# Side-chain replacements in a minibinder against the protein annotated as RNA signal recognition particle 4.5S RNA

The target was a protein chain annotated as "RNA signal recognition particle 4.5S RNA", possibly one domain of a larger protein.

Target sequence: MDKYIDGFLLCVPKANLETYKKMATHAEGIWREHGALDYREGVADDIDGEGFASFSAAAGAREGEVVVFAWILYPSKEARNSINAKVMSDPRLAEMCCEGVFDVKRMCWGGFATLVGN

The starting binder was a helical minibinder of 89 residues: GKKEVEKEYLEILKKALDQSDKGLKKLQKVEKDPEGKKLIKETLELTKELNEIIKAVEEGKIEFDDVNEYLFHNIMYIILQLIFLKPSN

The two are predicted to dock like this:
Amino acid sequence: MDKYIDGFLLCVPKANLETYKKMATHAEGIWREHGALDYREGVADDIDGEGFASFSAAAGAREGEVVVFAWILYPSKEARNSINAKVMSDPRLAEMCCEGVFDVKRMCWGGFATLVGN
Amino acid sequence: GKKEVEKEYLEILKKALDQSDKGLKKLQKVEKDPEGKKLIKETLELTKELNEIIKAVEEGKIEFDDVNEYLFHNIMYIILQLIFLKPSN
């Protein structure tokens, strides 16, 4: 089977964005070291197009928050499962300190099989 | 083959849960906010449930493929909650 994707949609308070970026950069290194092919996090810039559904509404963004859209690319679903397990047990991830940076209960996270883009 | 790969995978998940359980118990001892106390308690109960599911898989009572996605989702949730309950330096 082809490459596999984890997708994320979350809201970060604007005041916390620099702290979030620092922690996400650390997490990126860990995922890549364990074999992720790509790791991207984008902050909302031009997402208010008329006539389309709202990313802000989909993410549940509140006043003072920015939407972050992120993904991780893996060689396969099996590799995604293995890499995530290794990341989950990596002590460097557990040592991160991110109290109150964003509300984890409001984050969307899920796996996507590749439809297009071998 | 497949059974050995599943065994190695389950051992990694158990390690992640053990690390998380220890971290949550440390936070539980110092957490003063009622909402934080509740979240830690609920998260610890989830770690117990997931360990019981893993044990049931190891004993052949549950098929690995039936619970794999549930285990992934909830263990990662636990790890993220632990990370975001820790005070910033």
């Amino acid at each position: 089977m082809d490459k596999y994707i984890d997708g994320f949609l979350l809201c970060v308070p604007k005041a916390n964005l620099e702290t979030y970026k620092k922690m996400a950069t650390h997490a990126e290194g860990i995922w890549r070291e364990h074999g992720a092919l790509d790791y991207r996090e984008g902050v909302a810039d031009d997402i208010d197009g008329e006539g389309f559904a709202s990313f802000s509404a989909a993410a549940g963004a509140r006043e003072g928050e920015v939407v972050v859209f992120a993904w991780i690319l893996y060689p396969s679903k099996e590799a995604r499962n293995s890499i995530n397990a290794k990341v989950m047990s990596d002590p460097r991830l557990a040592e991160m300190c991110c109290e109150g940076v964003f509300d984890v209960k409001r984050m969307c996270w899920g796996g996507f099989a590749t439809l297009v883009g071998n | 083959g497949k059974k050995e790969v599943e065994k190695e995978y389950l051992e990694i998940l158990k390690k992640a849960l053990d690390q998380s359980d220890k971290g949550l118990k440390k936070l539980q001892k110092v957490e003063k906010d009622p909402e934080g106390k509740k979240l830690i308690k609920e998260t610890l109960e989830l770690t117990k449930e997931l360990n019981e599911i893993i044990k049931a898989v190891e004993e052949g009572k549950i098929e690995f493929d039936d619970v794999n996605e549930y285990l992934f989702h909830n263990i990662m949730y636990i790890i993220l909650q632990l990370i975001f309950l820790k005070p910033s330096n």

The site ran along a helical stretch of the target from K77 to E95, through a loop containing C98 and F102, to V104 and the strand residue W109. Binder helices 1 and 3 lay against it. Every structure and binding outcome here came from prediction, and none was measured.

## F72Q

The F72Q mutant was predicted to associate with the target more readily than the starting binder. In helix 3, phenylalanine had rested against target N84 and M88, whereas glutamine met target N81. The binder shifted, bringing its L17 to target M88 and its M76 to target F8, so the gain could not be assigned to one contact. This mutant became the parent sequence, the best design so far and the basis for further replacements.

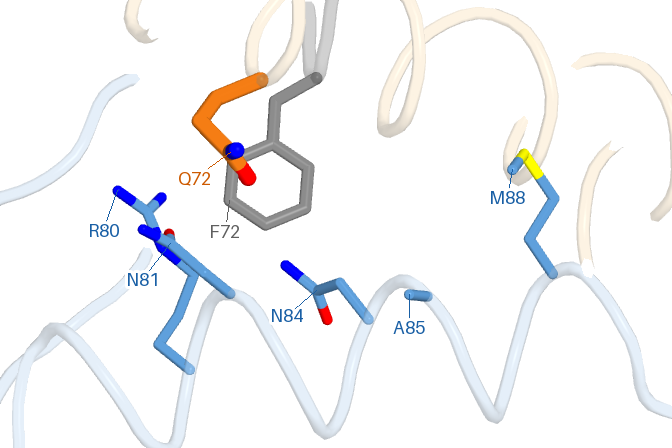
F72Q near target N81, N84 and M88, with the old side chain gray, the new one orange and target residues blue. Here and below, any dashes link polar atoms that lie close in one sampled model; only those that persist from model to model count as bonds in the text.

## I83K

Frankly, I83K looked like a large step backward in the prediction. The helix 3 isoleucine had nestled among target W31, L93 and M96, and with lysine the binder could not be placed reliably. The likely cause was the cost of burying a charge among hydrophobic side chains. I83 was retained.

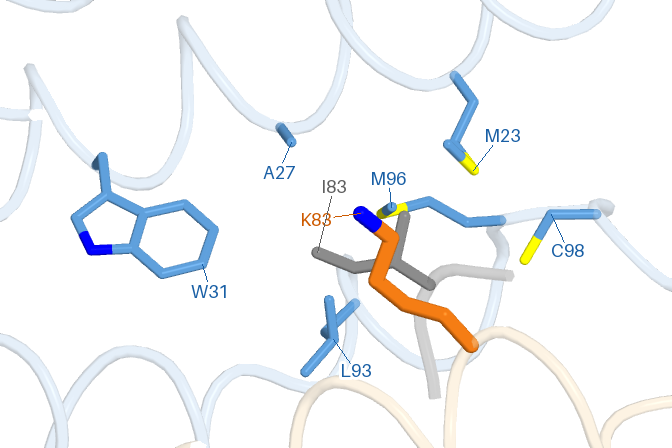
I83K beside target W31, L93, M96 and C98.

## M76F+P87S

For M76F+P87S, modelled binding probably deteriorated. Phenylalanine in helix 3 touched target F8 and W109, as methionine had. In the binder's terminal loop, proline had leaned on target D103, while serine only grazed target C97. Neighboring contacts also rearranged. This mutant alone could not show which replacement was responsible, and the pair was dropped.

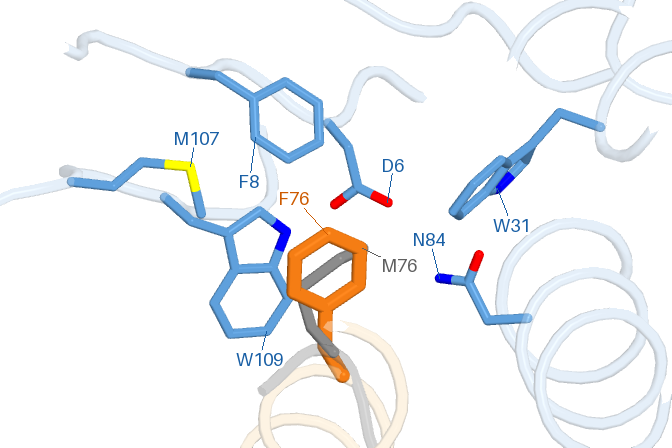
M76F with target F8, W31 and W109.

## Y9I

According to the model, Y9I likely enhanced binding. The helix 1 tyrosine had contacted target N81, and isoleucine reached both N81 and S82. The binder shifted again: its L13 met target A85 and its Q72 hydrogen-bonded to the backbone of target N81, although the contacts gained elsewhere with F72Q were lost. A smaller side chain may have let the helices settle together better. Y9I was carried forward.

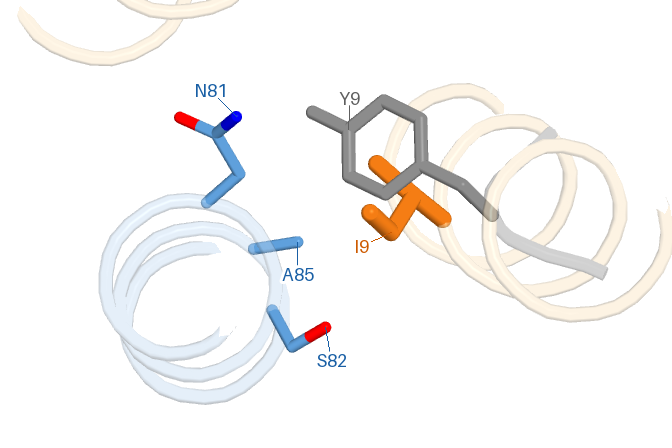
Y9I facing target N81, S82 and A85.

## F84M

The predicted change in binding for F84M was an increase. At the end of helix 3, methionine kept phenylalanine's packing against target M23, C98, V101 and F102, along with the backbone hydrogen bond to target G100. It gave up packing on target G100 and V104, while binder L80 gained target M107. A flexible hydrophobic chain perhaps fitted this loop-lined pocket better than a rigid ring. F84M was kept.

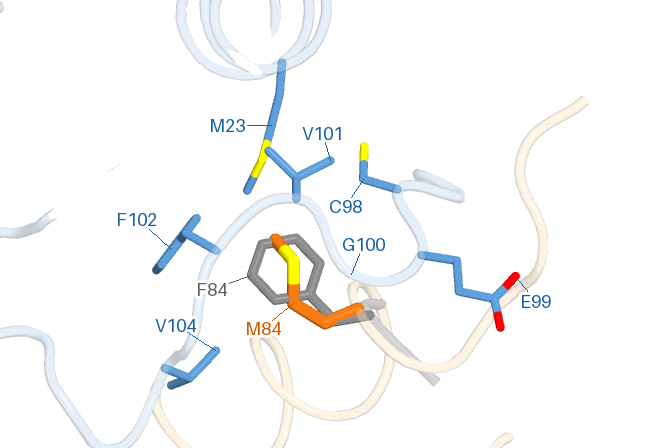
F84M among target M23, C98, V101 and F102.

## I12L+G36K

With I12L+G36K, the result was a tighter predicted binder than the parent sequence. Leucine in helix 1 preserved isoleucine's contacts with target A85 and K86 and added S89. In helix 2, where glycine had made no stable contact, lysine formed a salt bridge with target E99. Wider packing, charge pairing or both could have helped, and the two replacements went forward together.

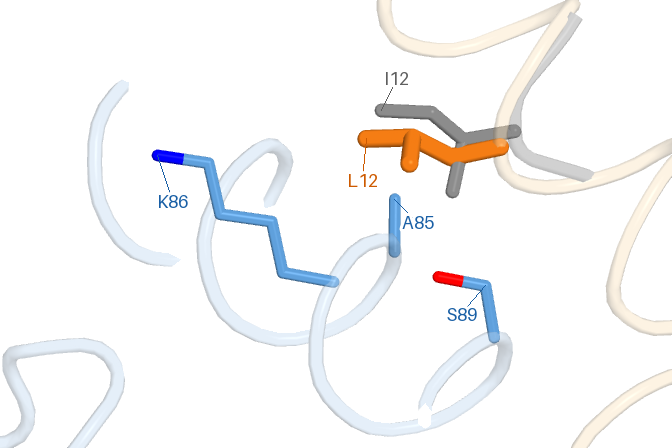
I12L against target A85, K86 and S89.

## Q19V

The Q19V mutant was expected to associate about as readily as the parent sequence. Glutamine in helix 1 had hydrogen-bonded to the backbone of target S89 and touched P91, whereas valine merely brushed target A94. The hydrogen bond apparently contributed little. The parent sequence stayed unchanged.

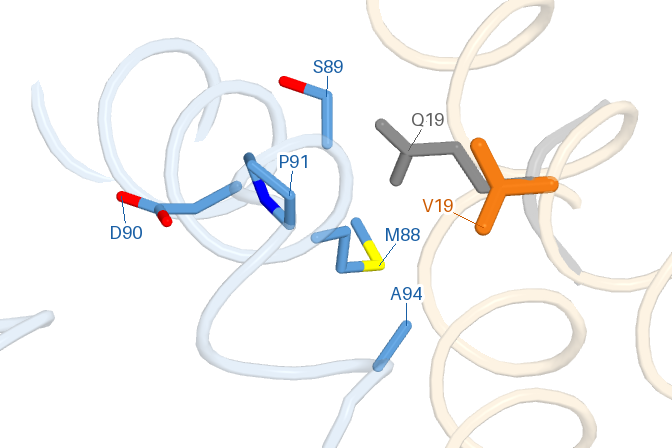
Q19V near target S89, P91 and A94.

## Q72F

In the prediction, the Q72F reversion honestly looked like a wash. The ring spread across target N81, N84, A85 and M88, but glutamine's hydrogen bond disappeared, as did the salt bridge from binder E69 to target K77. Added packing may have offset the polar losses. Glutamine's earlier advantage thus seemed to depend on the surrounding sequence, but Q72 stayed.

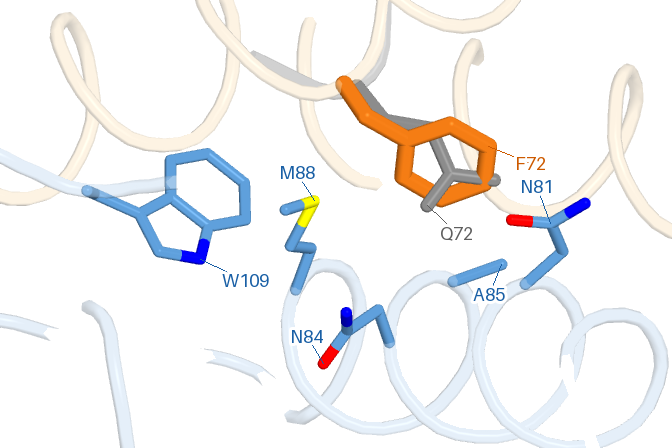
Q72F alongside target N81, N84, A85 and M88.

## V5L

For V5L, computed binding probably persisted unchanged. Valine, early in helix 1, had scarcely reached target E78 and S82, and the longer leucine rested on E78. A hydrophobic contact with a charged residue at the rim presumably offered little, and V5L was not adopted.

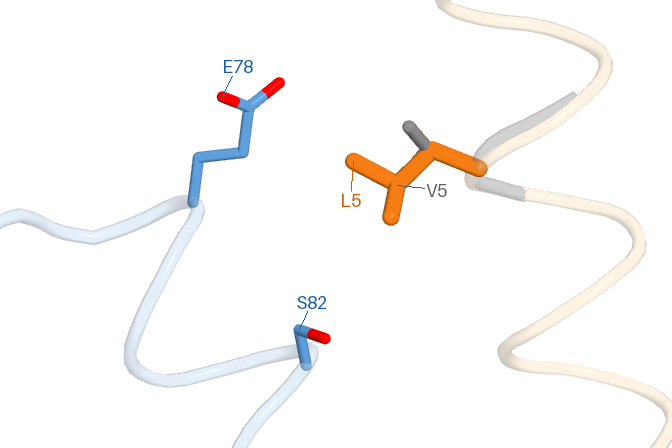
V5L near target E78 and S82.

## M76F

By the model's account, M76F alone likely had no effect on binding. Methionine now contacted target W31, M88 and W109, and phenylalanine added target F8 and M107 without benefit. This cast suspicion on P87S in the earlier pair, although the parent sequence had changed in between. M76 remained.

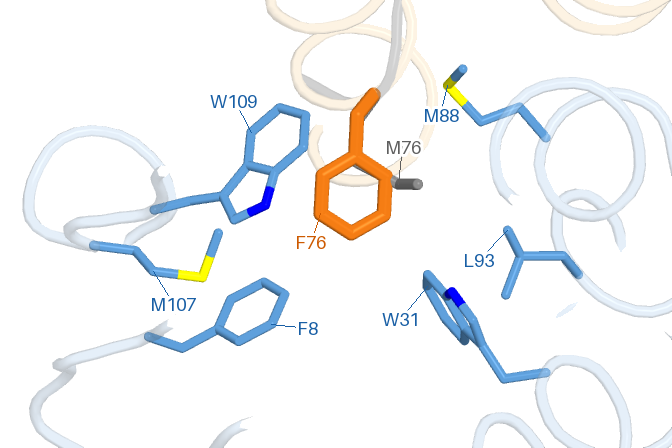
M76F among target F8, W31, M88, M107 and W109.

## Y77F

For Y77F, the computed change in binding was essentially none. Either ring in helix 3 lay against target V104 and K105, suggesting that the tyrosine hydroxyl was dispensable. Y77 was left in place.

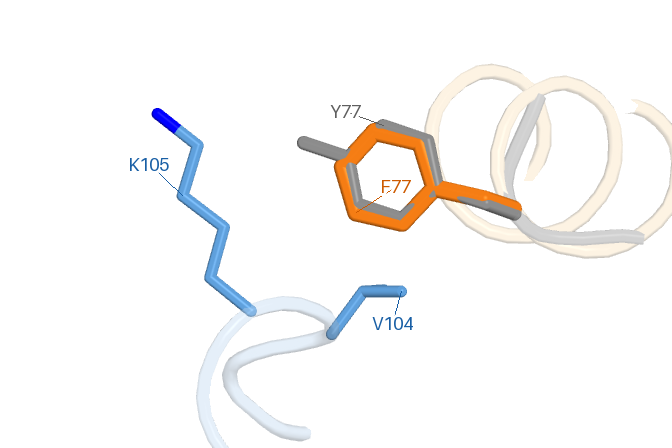
Y77F against target V104 and K105.

## L12D

L12D gave a binder predicted to be about as tight as the parent sequence. Aspartate kept the contacts with target A85 and K86, lost S89 and formed a salt bridge with K86. Charge pairing may have compensated for reduced hydrophobic packing. L12 was retained, though the position evidently did not require leucine.

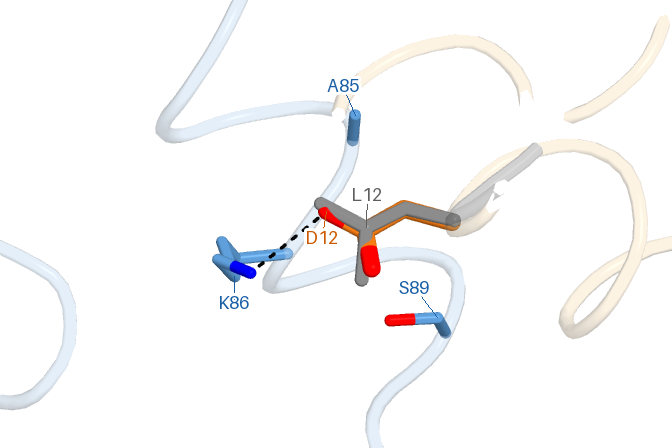
L12D beside target A85, K86 and S89.

## K15A

The K15A mutant was modelled as associating about as readily as the parent sequence. Lysine in helix 1 had lain against target S89, which alanine hardly reached, so that contact appeared to matter little. The replacement was set aside.

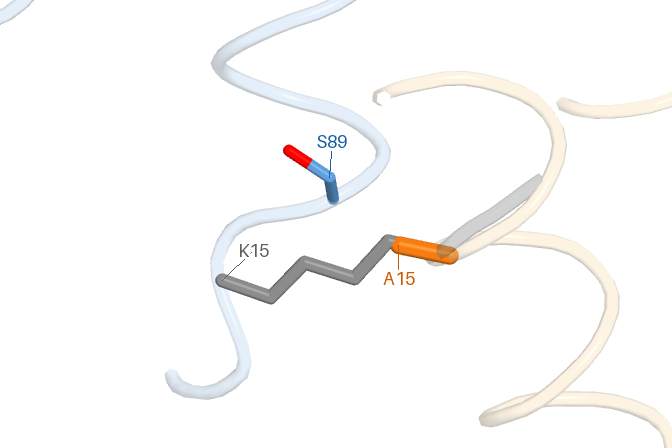
K15A opposite target S89.

## I9L+M76V

The I9L+M76V mutant looked like a step backward in predicted binding. Leucine kept target N81 but lost S82, and valine kept target M88 and W109 but lost W31. Binder L12, Q19 and Q72 also shed contacts, despite gains elsewhere. Valine, short and less suited to a helix, may have underfilled the hydrophobic patch, but neither replacement was tested alone. Both were discarded.

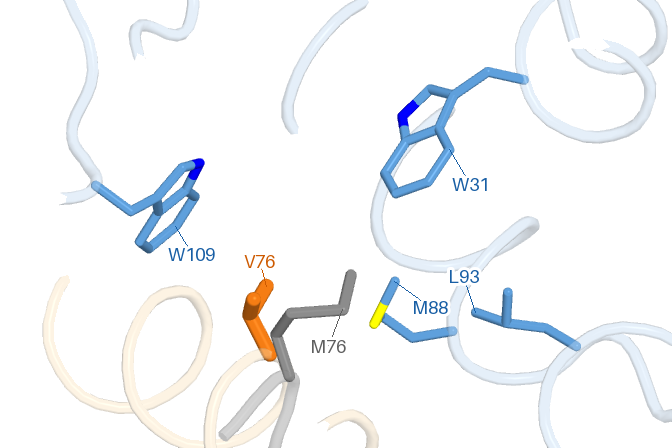
M76V with target W31, M88 and W109.

## K36R

With K36R, predicted binding probably stayed as it was. Arginine made the same salt bridge to target E99 as lysine, consistent with either positive side chain serving here. K36 was kept.

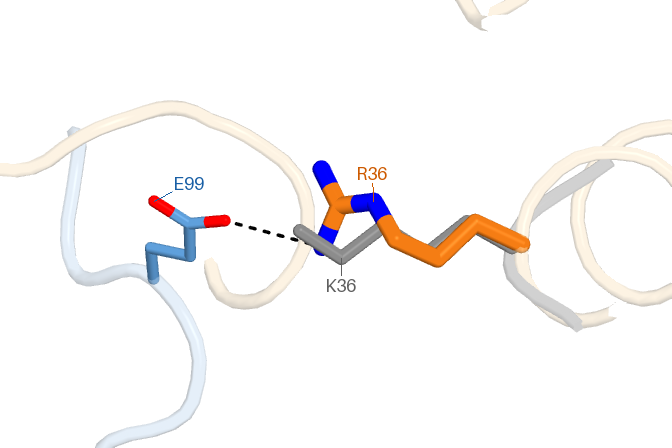
K36R facing target E99.

## Q19Y

The model suggested that Q19Y likely left binding unaffected. Tyrosine maintained contact with target P91 but lost the hydrogen bond to target S89, while binder E42 gained a salt bridge to target K105. As with valine, the position seemed tolerant, and Q19 stayed.

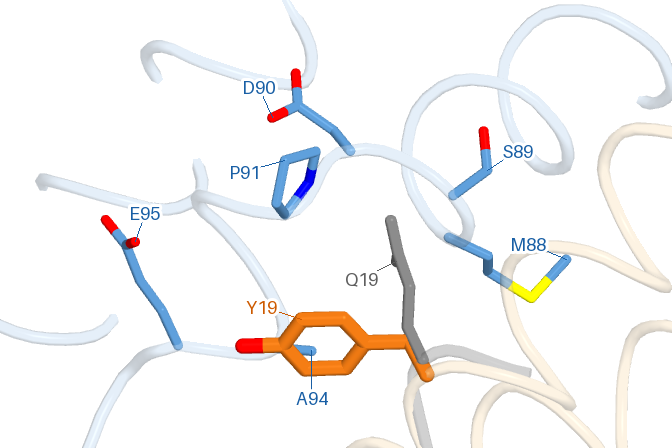
Q19Y near target S89, P91 and A94.

## K15R

No appreciable change in binding was predicted for K15R. Arginine rested on target S89 just as lysine had, and together with the alanine result this suggested a permissive position. It was not carried forward.

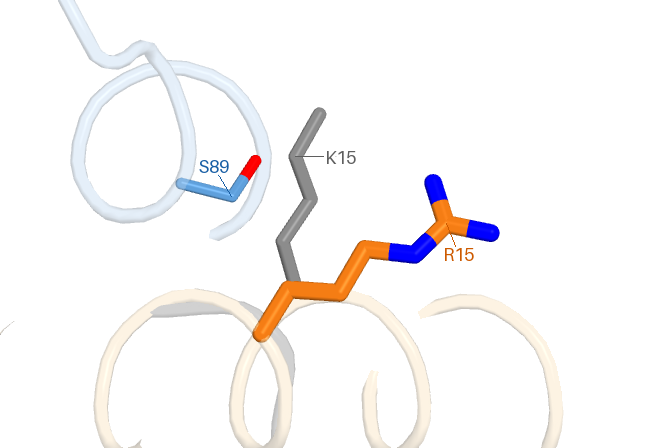
K15R beside target S89.

## Y9I+I12L+G36K+F72Q+F84M

The best design overall combined these replacements. It was predicted to bind far better than the starting binder, with a confidently modelled interface.

Final sequence: GKKEVEKEILELLKKALDQSDKGLKKLQKVEKDPEKKKLIKETLELTKELNEIIKAVEEGKIEFDDVNEYLQHNIMYIILQLIMLKPSN

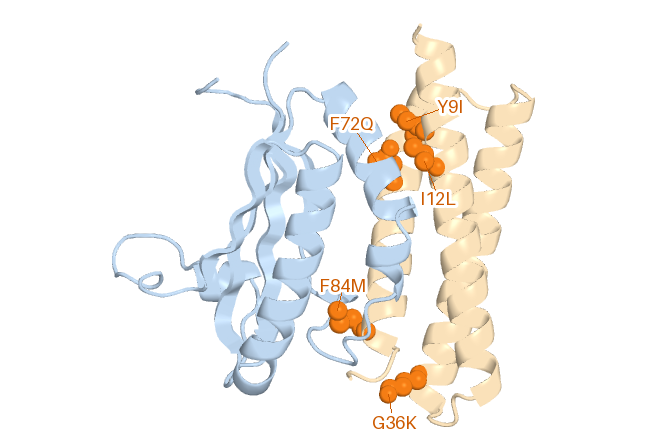
The whole final complex, with the target pale blue, the binder pale orange and side chains that differ from the start as orange spheres.

## What the target wanted from a binder

The predictions favored a hydrophobic face on binder helix 3, where I75, M76, I79, L80, I83 and M84 covered a target surface including W31, M88, L93, F102, V104 and W109. Methionine was preferred to phenylalanine at binder position 84, while either served at 76. Backbone hydrogen bonds from binder I83, M84 and K86 secured the target loop from C98 to G100.

Around this core, the predictions favored isoleucine over tyrosine at binder position 9. Lysine or arginine at 36 paired with target E99, although a gain was seen only when G36K accompanied I12L. Binder position 72 ultimately accepted glutamine or phenylalanine, and positions 5, 12, 15, 19 and 77 tolerated the single replacements tried without improving.

The predictions argued most strongly against lysine in place of the hydrophobic side chain at binder position 83. They also disfavored I9L+M76V and M76F+P87S, which warranted caution about shortening residue 76 or removing the loop proline, though neither effect was isolated.